Client: What surface does this minibinder cover on its target, a bacterial GrpB family protein?

Target: MLTKDELDFLNKIPTDKKVHIYPFDPKVIGVAEDLIQSINDIYPDLEVKHMGASALGISGQNDIDIYAFSAPSDFDKFLPGLIKLFGGPFHRHETFCEWKFEREGFDVEFYLTTKDSETMQRQIKVFEILKDNKHLLGEYEKLKDSMNGESFKKYQEKKYEFYHKILDTK

Starting binder: GETPSAAELRRYLRENFPDDEAEFLEAFFKMEGNGSLNGVELTPEVIDEAYLALQRYIFEQKL

Here is the predicted structure of the unmutated complex.
């Protein structure tokens, strides 16, 4: 089921990295909404979305994933205001910038990134399917809950298997 | 492209990336060097591929 590329990718994941899964905390929603509003107050034309397990209302790694989607050629337009809001990015790369900070007890991971990468497109498609299908969302949450304290490599392998299941529906 | 020693490449990665990302990138470059970090040429193409692999590593943890 897994592709050669996915197997090769899994082999690069640190062997001792664990995953920890926490119940959904609905306070996340207000924190995410406030963060998005802060960004759109400065840049009303920037597309910003709350994504990840917390946006779906399911168990996850107790973080808030916020994405601002922009072509890399436009990053310099948005960076001054984002730096004013959140400080210098934790990572800056040609195709994405990353901020990490804490807000109201939650770990926030904020990205300025192209939408057009193959990885980002797959993540968006899976997110939209899960958002619209409560049965599949429930199955995905069960998968996540079963992996608490387990190897991150094994967790990622099971996520790939799940993605193929839902994306390869005939 | 530069061709750093294994020690130089490890030091660079540890100084510029969090531990798990540095460890991931070390594994990436080992695959480029057929199992060895020593003598991996850092062409623009290899560097671009490393950033794409890192982006995938980061984003696929999120959902």
């Amino acid at each position: 089921m897994l592709t050669k590329d996915e197997l090769d990718f899994l082999n690069k994941i640190p062997t001792d990295k664990k995953v920890h899964i926490y119940p959904f905390d609905p306070k996340v929603i207000g924190v995410a909404e406030d963060l998005i509003q802060s960004i759109n107050d400065i840049y009303p034309d920037l597309e910003v979305k709350h994504m990840g397990a917390s946006a779906l209302g399911i168990s996850g790694q107790n973080d808030i994933d916020i994405y601002a989607f922009s072509a890399p050629s436009d990053f310099d337009k948005f960076l001054p205001g984002l730096i004013k809001l959140f400080g210098g990015p934790f990572h800056r790369h040609e195709t994405f910038c990353e901020w990490k900070f804490e807000r109201e007890g939650f770990d926030v991971e904020f990205y300025l990134t192209t939408k057009d990468s193959e990885t980002m497109q797959r993540q968006i498609k899976v997110f939209e399917i899960l958002k619209d299908n409560k049965h599949l969302l429930g199955e995905y949450e069960k998968l996540k809950d079963s992996m608490n304290g387990e190897s991150f490599k094994k967790y990622q392998e099971k996520k790939y298997e799940f993605y193929h299941k839902i994306l390869d529906t005939k | 492209g530069e061709t750093p020693s294994a020690a130089e490449l490890r030091r660079y990665l540890r100084e510029n990336f969090p531990d798990d990302e540095a460890e991931f990138l070390e594994a990436f470059f080992k695959m480029e060097g057929n199992g060895s970090l020593n003598g991996v040429e850092l062409t623009p193409e290899v560097i671009d591929e490393a950033y794409l692999a890192l982006q995938r590593y980061i984003f696929e943890q999120k959902l």

Consultant: The binder's third helix and tail lie across a mixed aromatic and charged surface that includes target Phe96, Tyr111, Glu109 and Arg122. Its second helix covers target Phe9, Lys12 and Pro14. All structures and binding changes here are computed predictions, not observations.

Client: Is binding lost with the binder edits Glu23Arg and Arg56Leu?

Consultant: Yes, predicted binding declines sharply. Binder Glu23 sits near the like-charged target Asp16, while Arg56 rests on target Phe9 and hydrogen-bonds to Tyr160. The mutant has no reliable pose, so its contacts cannot explain the loss. The start remains the running best.

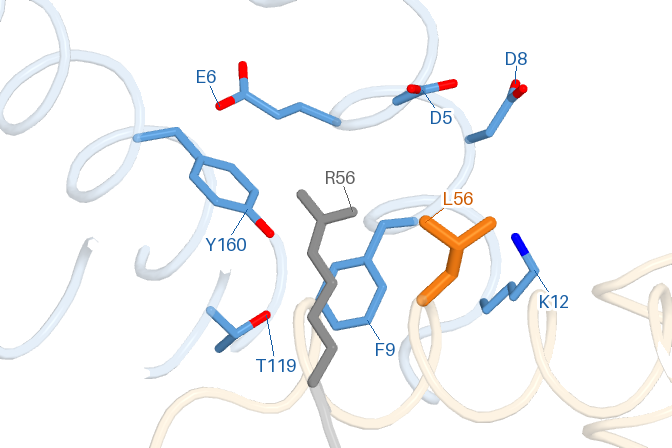
Arg56Leu overlaid on the earlier pose near target Phe9 and Tyr160, with the old side chain gray, the new orange and target residues blue. The close-ups each come from a single predicted structure, whose polar contacts are dashed; the text counts only contacts that most of the models share.

Client: How would you categorise Tyr51Phe with Glu60Tyr?

Consultant: Strongly affinity-reducing, as modelled. Binder Tyr51 touches target His93, and Glu60 forms a salt bridge with target Arg122. Tyrosine cannot replace that charge, a plausible cause, though the mutant's placement is uncertain.

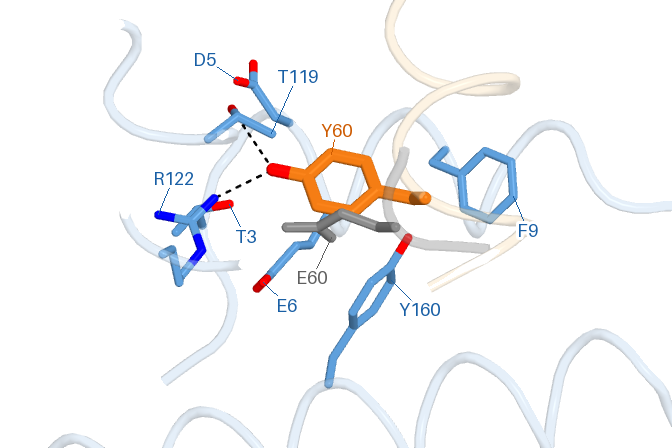
Glu60Tyr with target Thr119, Arg122 and Tyr160.

Client: What's the verdict on Phe28Ile with Leu63Lys?

Consultant: Unfavourable, with much weaker predicted binding and no dependable pose. Binder Phe28 leans on target Lys12, while the terminal Leu63 nestles against target Val126 and Phe127. A charged lysine probably suits that hydrophobic patch poorly.

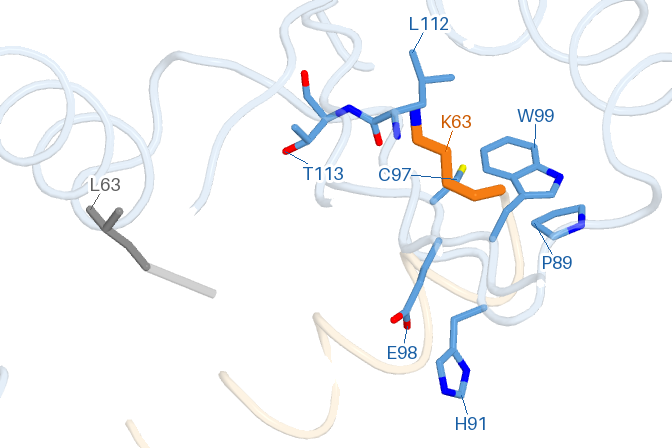
Leu63Lys overlaid on the earlier pose, with target His91, Glu98 and Trp99.

Client: Do Glu23Tyr and Ile58Phe weaken or strengthen the grip?

Consultant: They are predicted to weaken it greatly. Binder Glu23 touches target Pro14, and Ile58 fits against target Phe96 and Tyr111. A phenyl ring might crowd those aromatics, but the new contacts are unresolved.

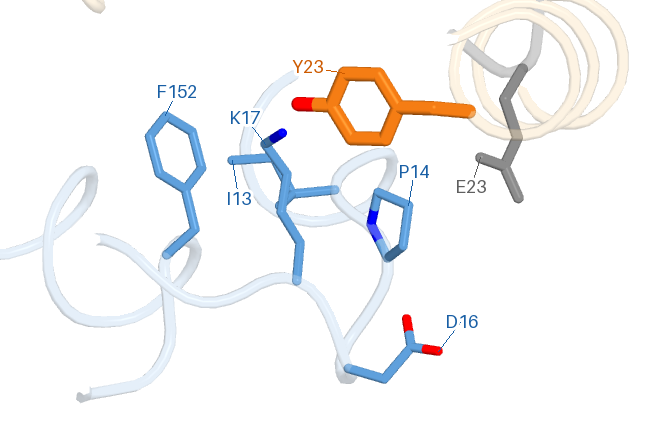
Glu23Tyr with target Pro14, Asp16 and Lys17.

Client: Would a mutant with Ala7Arg, Glu23Arg and Arg56Leu bind better or worse than the running best?

Consultant: Far worse, by prediction. Binder Ala7, in the first helix, has no lasting contact with the target. Adding arginine there fails to rescue the other two edits, and the pose remains uncertain.

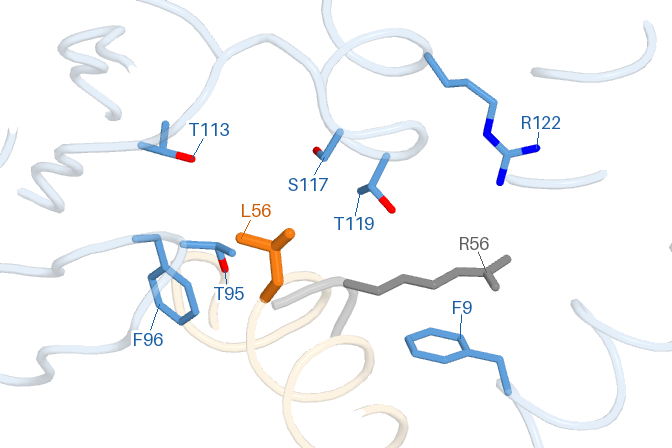
Arg56Leu overlaid on the earlier pose, with target Phe9, Phe96 and Arg122.

Client: Does binding survive Phe17Ala, Leu54Met and Glu60Lys intact?

Consultant: No, modelled binding weakens greatly, with no settled pose. Binder Phe17, in a loop, touches target His91, while Leu54 has no steady partner. Alanine removes a contacting ring, and Lys60 would bring positive charge toward target Arg122. Either could hurt.

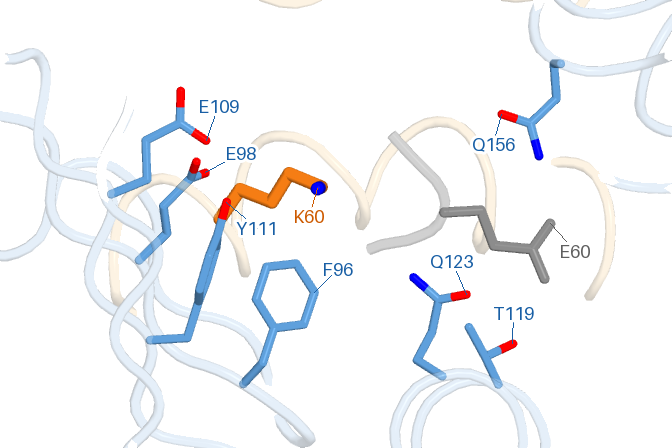
Glu60Lys overlaid on the earlier pose, with target Glu98, Glu109 and Tyr111.

Client: Is binding lost with Asp48Glu, Glu60Pro and Lys62Gln?

Consultant: Yes, computed binding falls steeply. Binder position 48 stays acidic near target Glu94, but Glu60 and Lys62 give up the charges that pair with target Arg122 and Glu109. Proline may also distort the third helix, though no trustworthy pose shows this.

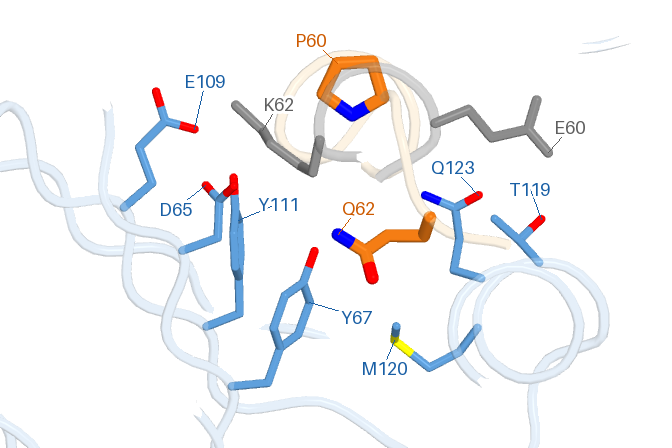
Glu60Pro and Lys62Gln overlaid on the earlier pose, with target Asp65, Glu109 and Tyr111.

Client: How would you categorise Phe24Tyr, Gln61Val and Lys62Arg?

Consultant: Affinity-reducing, in the prediction. Binder Phe24 touches target Phe9 and Lys12, Gln61 meets target Phe152, and Lys62 pairs with target Glu109. Arginine keeps the charge but changes its shape, and valine is less suited to helices. With the new pose unclear, the cause stays open.

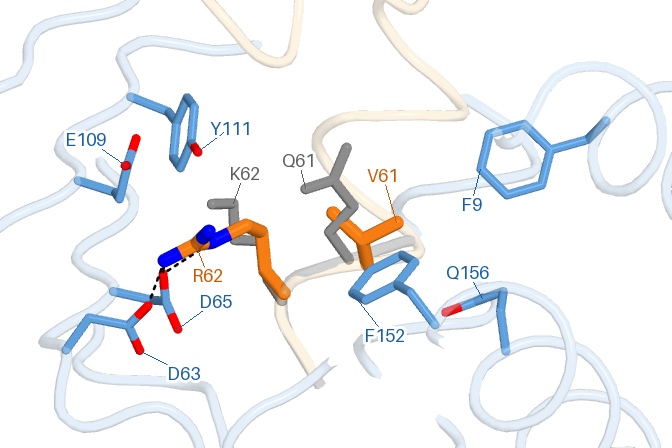
Lys62Arg and Gln61Val with target Asp65, Glu109 and Phe152.

Client: What's the verdict on Phe24Trp with Tyr57Ile?

Consultant: Unfavourable, with far weaker binding expected. Both original binder rings lie against target Phe9, from different helices. Enlarging one and removing the other may spoil their shared fit, although the mutant cannot be placed reliably.

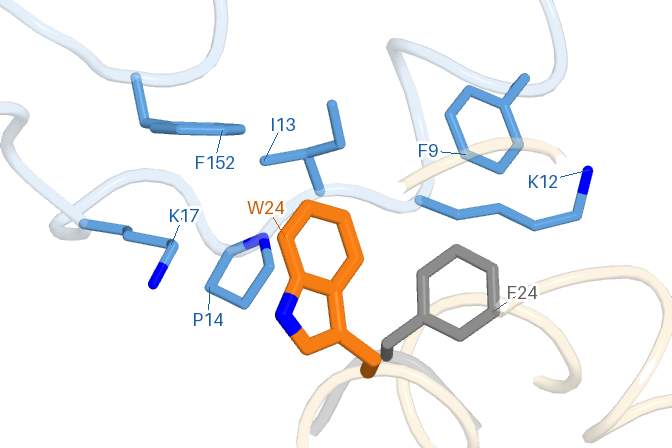
Phe24Trp overlaid on the earlier pose, with target Phe9 and Lys12.

Client: Do Glu23Val, Glu60Lys and Gln61Thr weaken or strengthen the grip?

Consultant: They weaken the predicted grip severely. The original residues meet target Pro14, Arg122 and Phe152, respectively. No clear pose emerges, but charge reversal at binder position 60 is again a suspect, as are two beta-branched residues in helices.

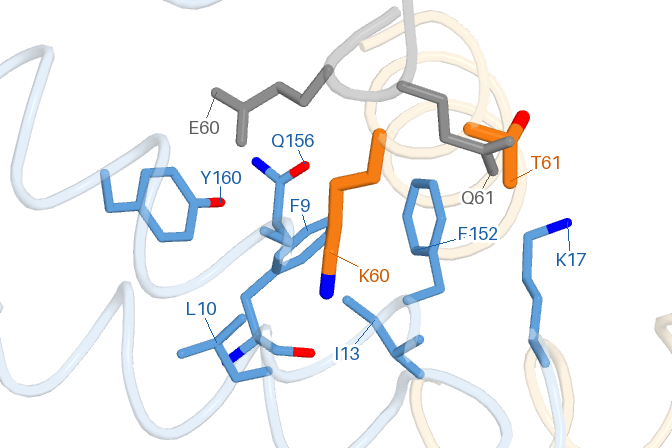
Glu60Lys and Gln61Thr overlaid on the earlier pose, with target Phe152, Gln156 and Tyr160.

Client: Would the Pro18Ser, Phe59Gly and Gln61Glu mutant bind better or worse than the running best?

Consultant: Far worse, as modelled, with an uncertain pose. Binder Pro18 touches target Phe90, and Gln61 touches target Phe152. Binder Phe59 sits among target Tyr67, Phe96, Tyr111 and Met120, so glycine would probably empty that pocket and loosen the helix.

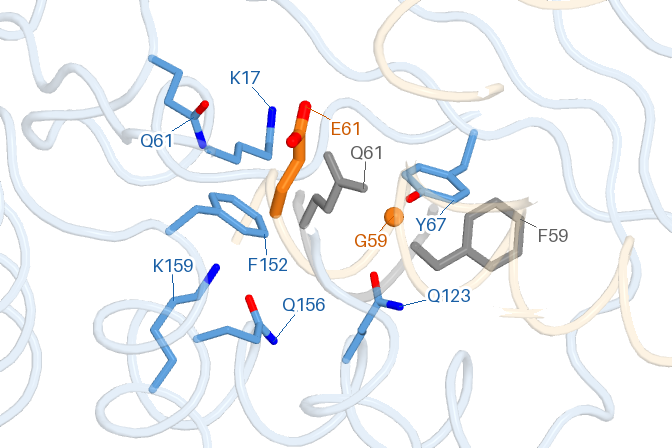
Binder Phe59Gly and Gln61Glu with target Tyr67, Gln123 and Phe152.

Client: Does binding survive Phe28Glu and Lys30Asp intact?

Consultant: Yes, and predicted binding improves greatly. Binder Phe28 merely rests against target Lys12, whereas Glu28 keeps that contact and adds a salt bridge. Asp30, in a binder loop, has no steady partner, like the lysine it replaces. Elsewhere, binder Asp48 and Leu52 gain contacts with target His93, while Met31 leaves target Lys12. The new charge pair is a likely contributor, though neither edit is tested alone. Both carry forward into the new running best.

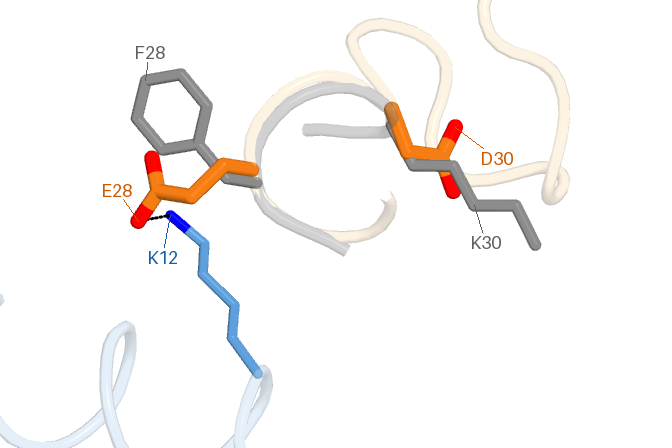
Phe28Glu and Lys30Asp with target Lys12.

Client: Is binding lost with Glu21Phe and Leu63Asn?

Consultant: Yes, modelled binding declines sharply. Binder Phe21 loses glutamate's hydrogen bond to target His91 and finds no stable replacement. Asn63 keeps the tail's backbone bonds and adds hydrogen bonds to target Gln123, but leaves Gly52, Val126 and Phe127. The new polar contacts apparently cannot cover the combined losses.

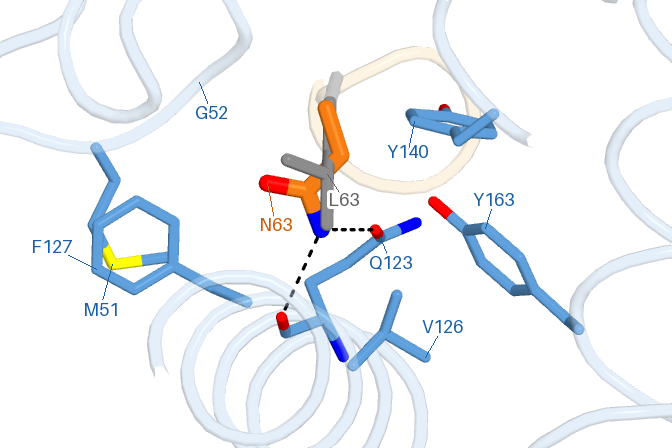
Leu63Asn with target Gln123, Val126 and Phe127.

Client: How would you categorise Phe24Tyr with Phe59Tyr?

Consultant: About affinity-neutral, by prediction. Binder Tyr24 still meets target Phe9 and Lys12. Tyr59 stays in its pocket, losing target Phe96 but touching Thr119 and hydrogen-bonding to Thr113. Both sites seem to accommodate a hydroxyl, but neither edit is kept.

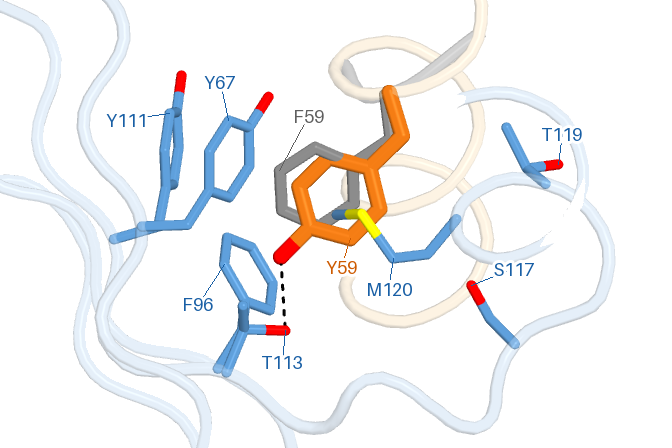
Phe59Tyr with target Tyr67, Phe96 and Thr113.

Client: What's the verdict on Phe24Asp, Arg56Phe and Glu60Gln?

Consultant: Unfavourable, with much weaker computed binding and no reliable pose. The edits remove a ring from beside target Phe9, an arginine that now bonds to the backbone of target Asp5, and the charge facing target Arg122. Their separate costs are unknown.

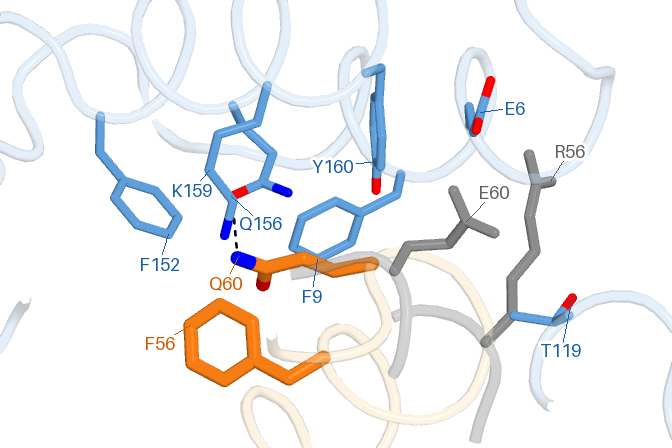
Glu60Gln and Arg56Phe with target Phe9, Thr119 and Tyr160.

Client: Do Glu21His and Ala27Trp weaken or strengthen the grip?

Consultant: They are expected to weaken it greatly. In the binder's second helix, Glu21 hydrogen-bonds to target His91 and Ala27 lies against target Lys12. Histidine may disturb the bond and tryptophan may be too bulky, but the new arrangement is unresolved.

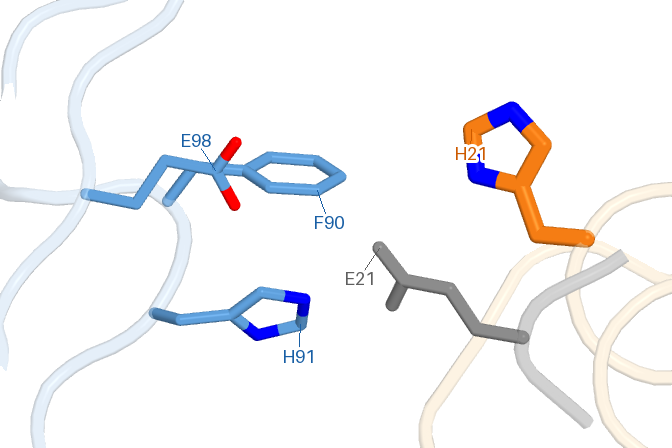
Glu21His overlaid on the earlier pose, with target Phe90, His91 and Glu98.

Client: Would the Glu60Gln and Leu63Met mutant bind better or worse than the running best?

Consultant: Far worse, in the prediction. Binder Met63 retains leucine's contacts. Gln60 still hydrogen-bonds to target Tyr160, but loses the Arg122 salt bridge and the bonds to Thr119 and Gln123. Since glutamine is about glutamate's size, this points toward the charge, without clearing methionine.

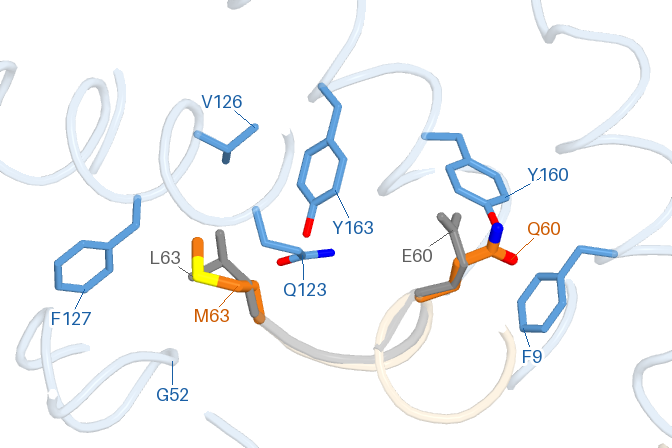
Leu63Met and Glu60Gln with target Val126, Phe127 and Tyr160.

Client: Does binding survive Glu21Asn, Gln61Glu and Lys62Arg intact?

Consultant: No, predicted binding weakens severely. In the running best, Glu21 hydrogen-bonds to target His91, Gln61 to target Lys17, and Lys62 bridges target Asp65 and Glu109. Asparagine may fall short, or arginine may fit poorly between the acids. There is no firm pose to decide.

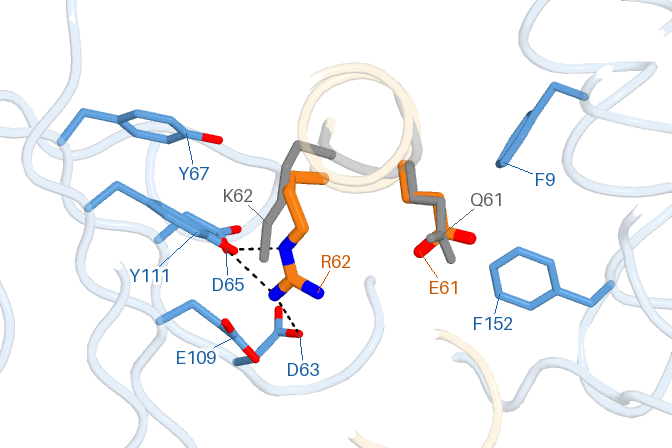
Lys62Arg and Gln61Glu with target Asp65, Glu109 and Phe152.

Client: Is binding lost with Glu23Arg, Leu54Ala and Arg56Leu?

Consultant: No, it's predicted to improve, and all three edits are kept. Binder Arg23 replaces a like-charge encounter with a salt bridge to target Asp16, still touching Pro14. Leu56 stays against target Phe9 but loses the Asp5 bond, and Ala54 gives up leucine's contacts with target His91 and Phe96.

The salt bridge plausibly helps, yet Glu23Arg and Arg56Leu together fare badly in the starting design. Their effect seems to depend on Ala54, the Glu28 and Asp30 background, or both. The contacts don't say which.

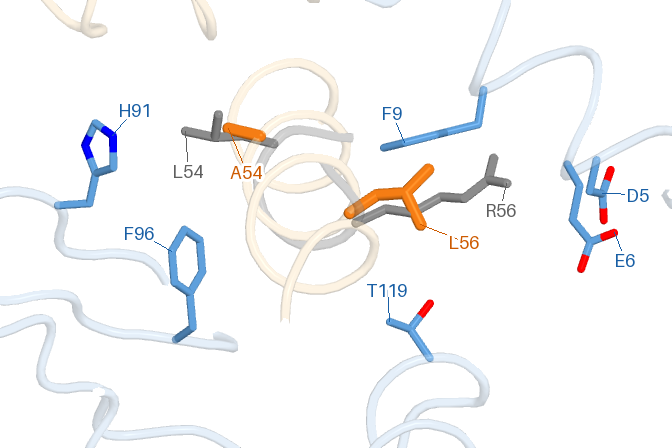
Arg56Leu and Leu54Ala with target Phe9, His91 and Phe96.

Client: Which design is best overall?

Consultant: The one carrying Glu23Arg, Phe28Glu, Lys30Asp, Leu54Ala and Arg56Leu. It has a confidently modelled interface and is predicted to bind far better than the start.

Final binder: GETPSAAELRRYLRENFPDDEARFLEAEFDMEGNGSLNGVELTPEVIDEAYLAAQLYIFEQKL

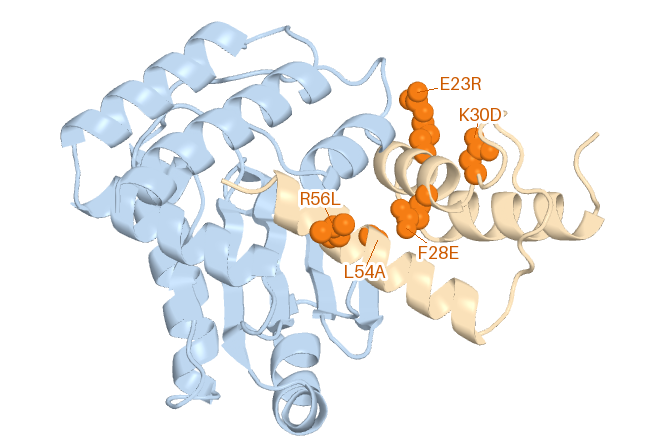
The whole final complex, with the target pale blue, the binder pale orange and side chains that differ from the start as orange spheres.

Client: So what does this target want from a binder?

Consultant: The predictions favour an interface anchored by the end of the third helix and the tail. Binder Ile58 and an aromatic ring at 59 supply hydrophobic contact around target Tyr111. Glutamate at 60 pairs with target Arg122, lysine at 62 with target Asp65 and Glu109, and leucine at 63 covers target Val126 and Phe127.

Along the binder's second helix, they favour Glu21 by target His91, phenylalanine or tyrosine at 24 against target Phe9, and complementary charges: Glu28 for target Lys12 and, in the final combination, Arg23 for target Asp16.

They argue against removing the charge at binder position 60, stripping the rings from 24 or 59, making 63 polar, or assuming arginine can replace Lys62. Every mutant combines edits, so these preferences are inferences, and an edit that fails in one background may still be useful in another.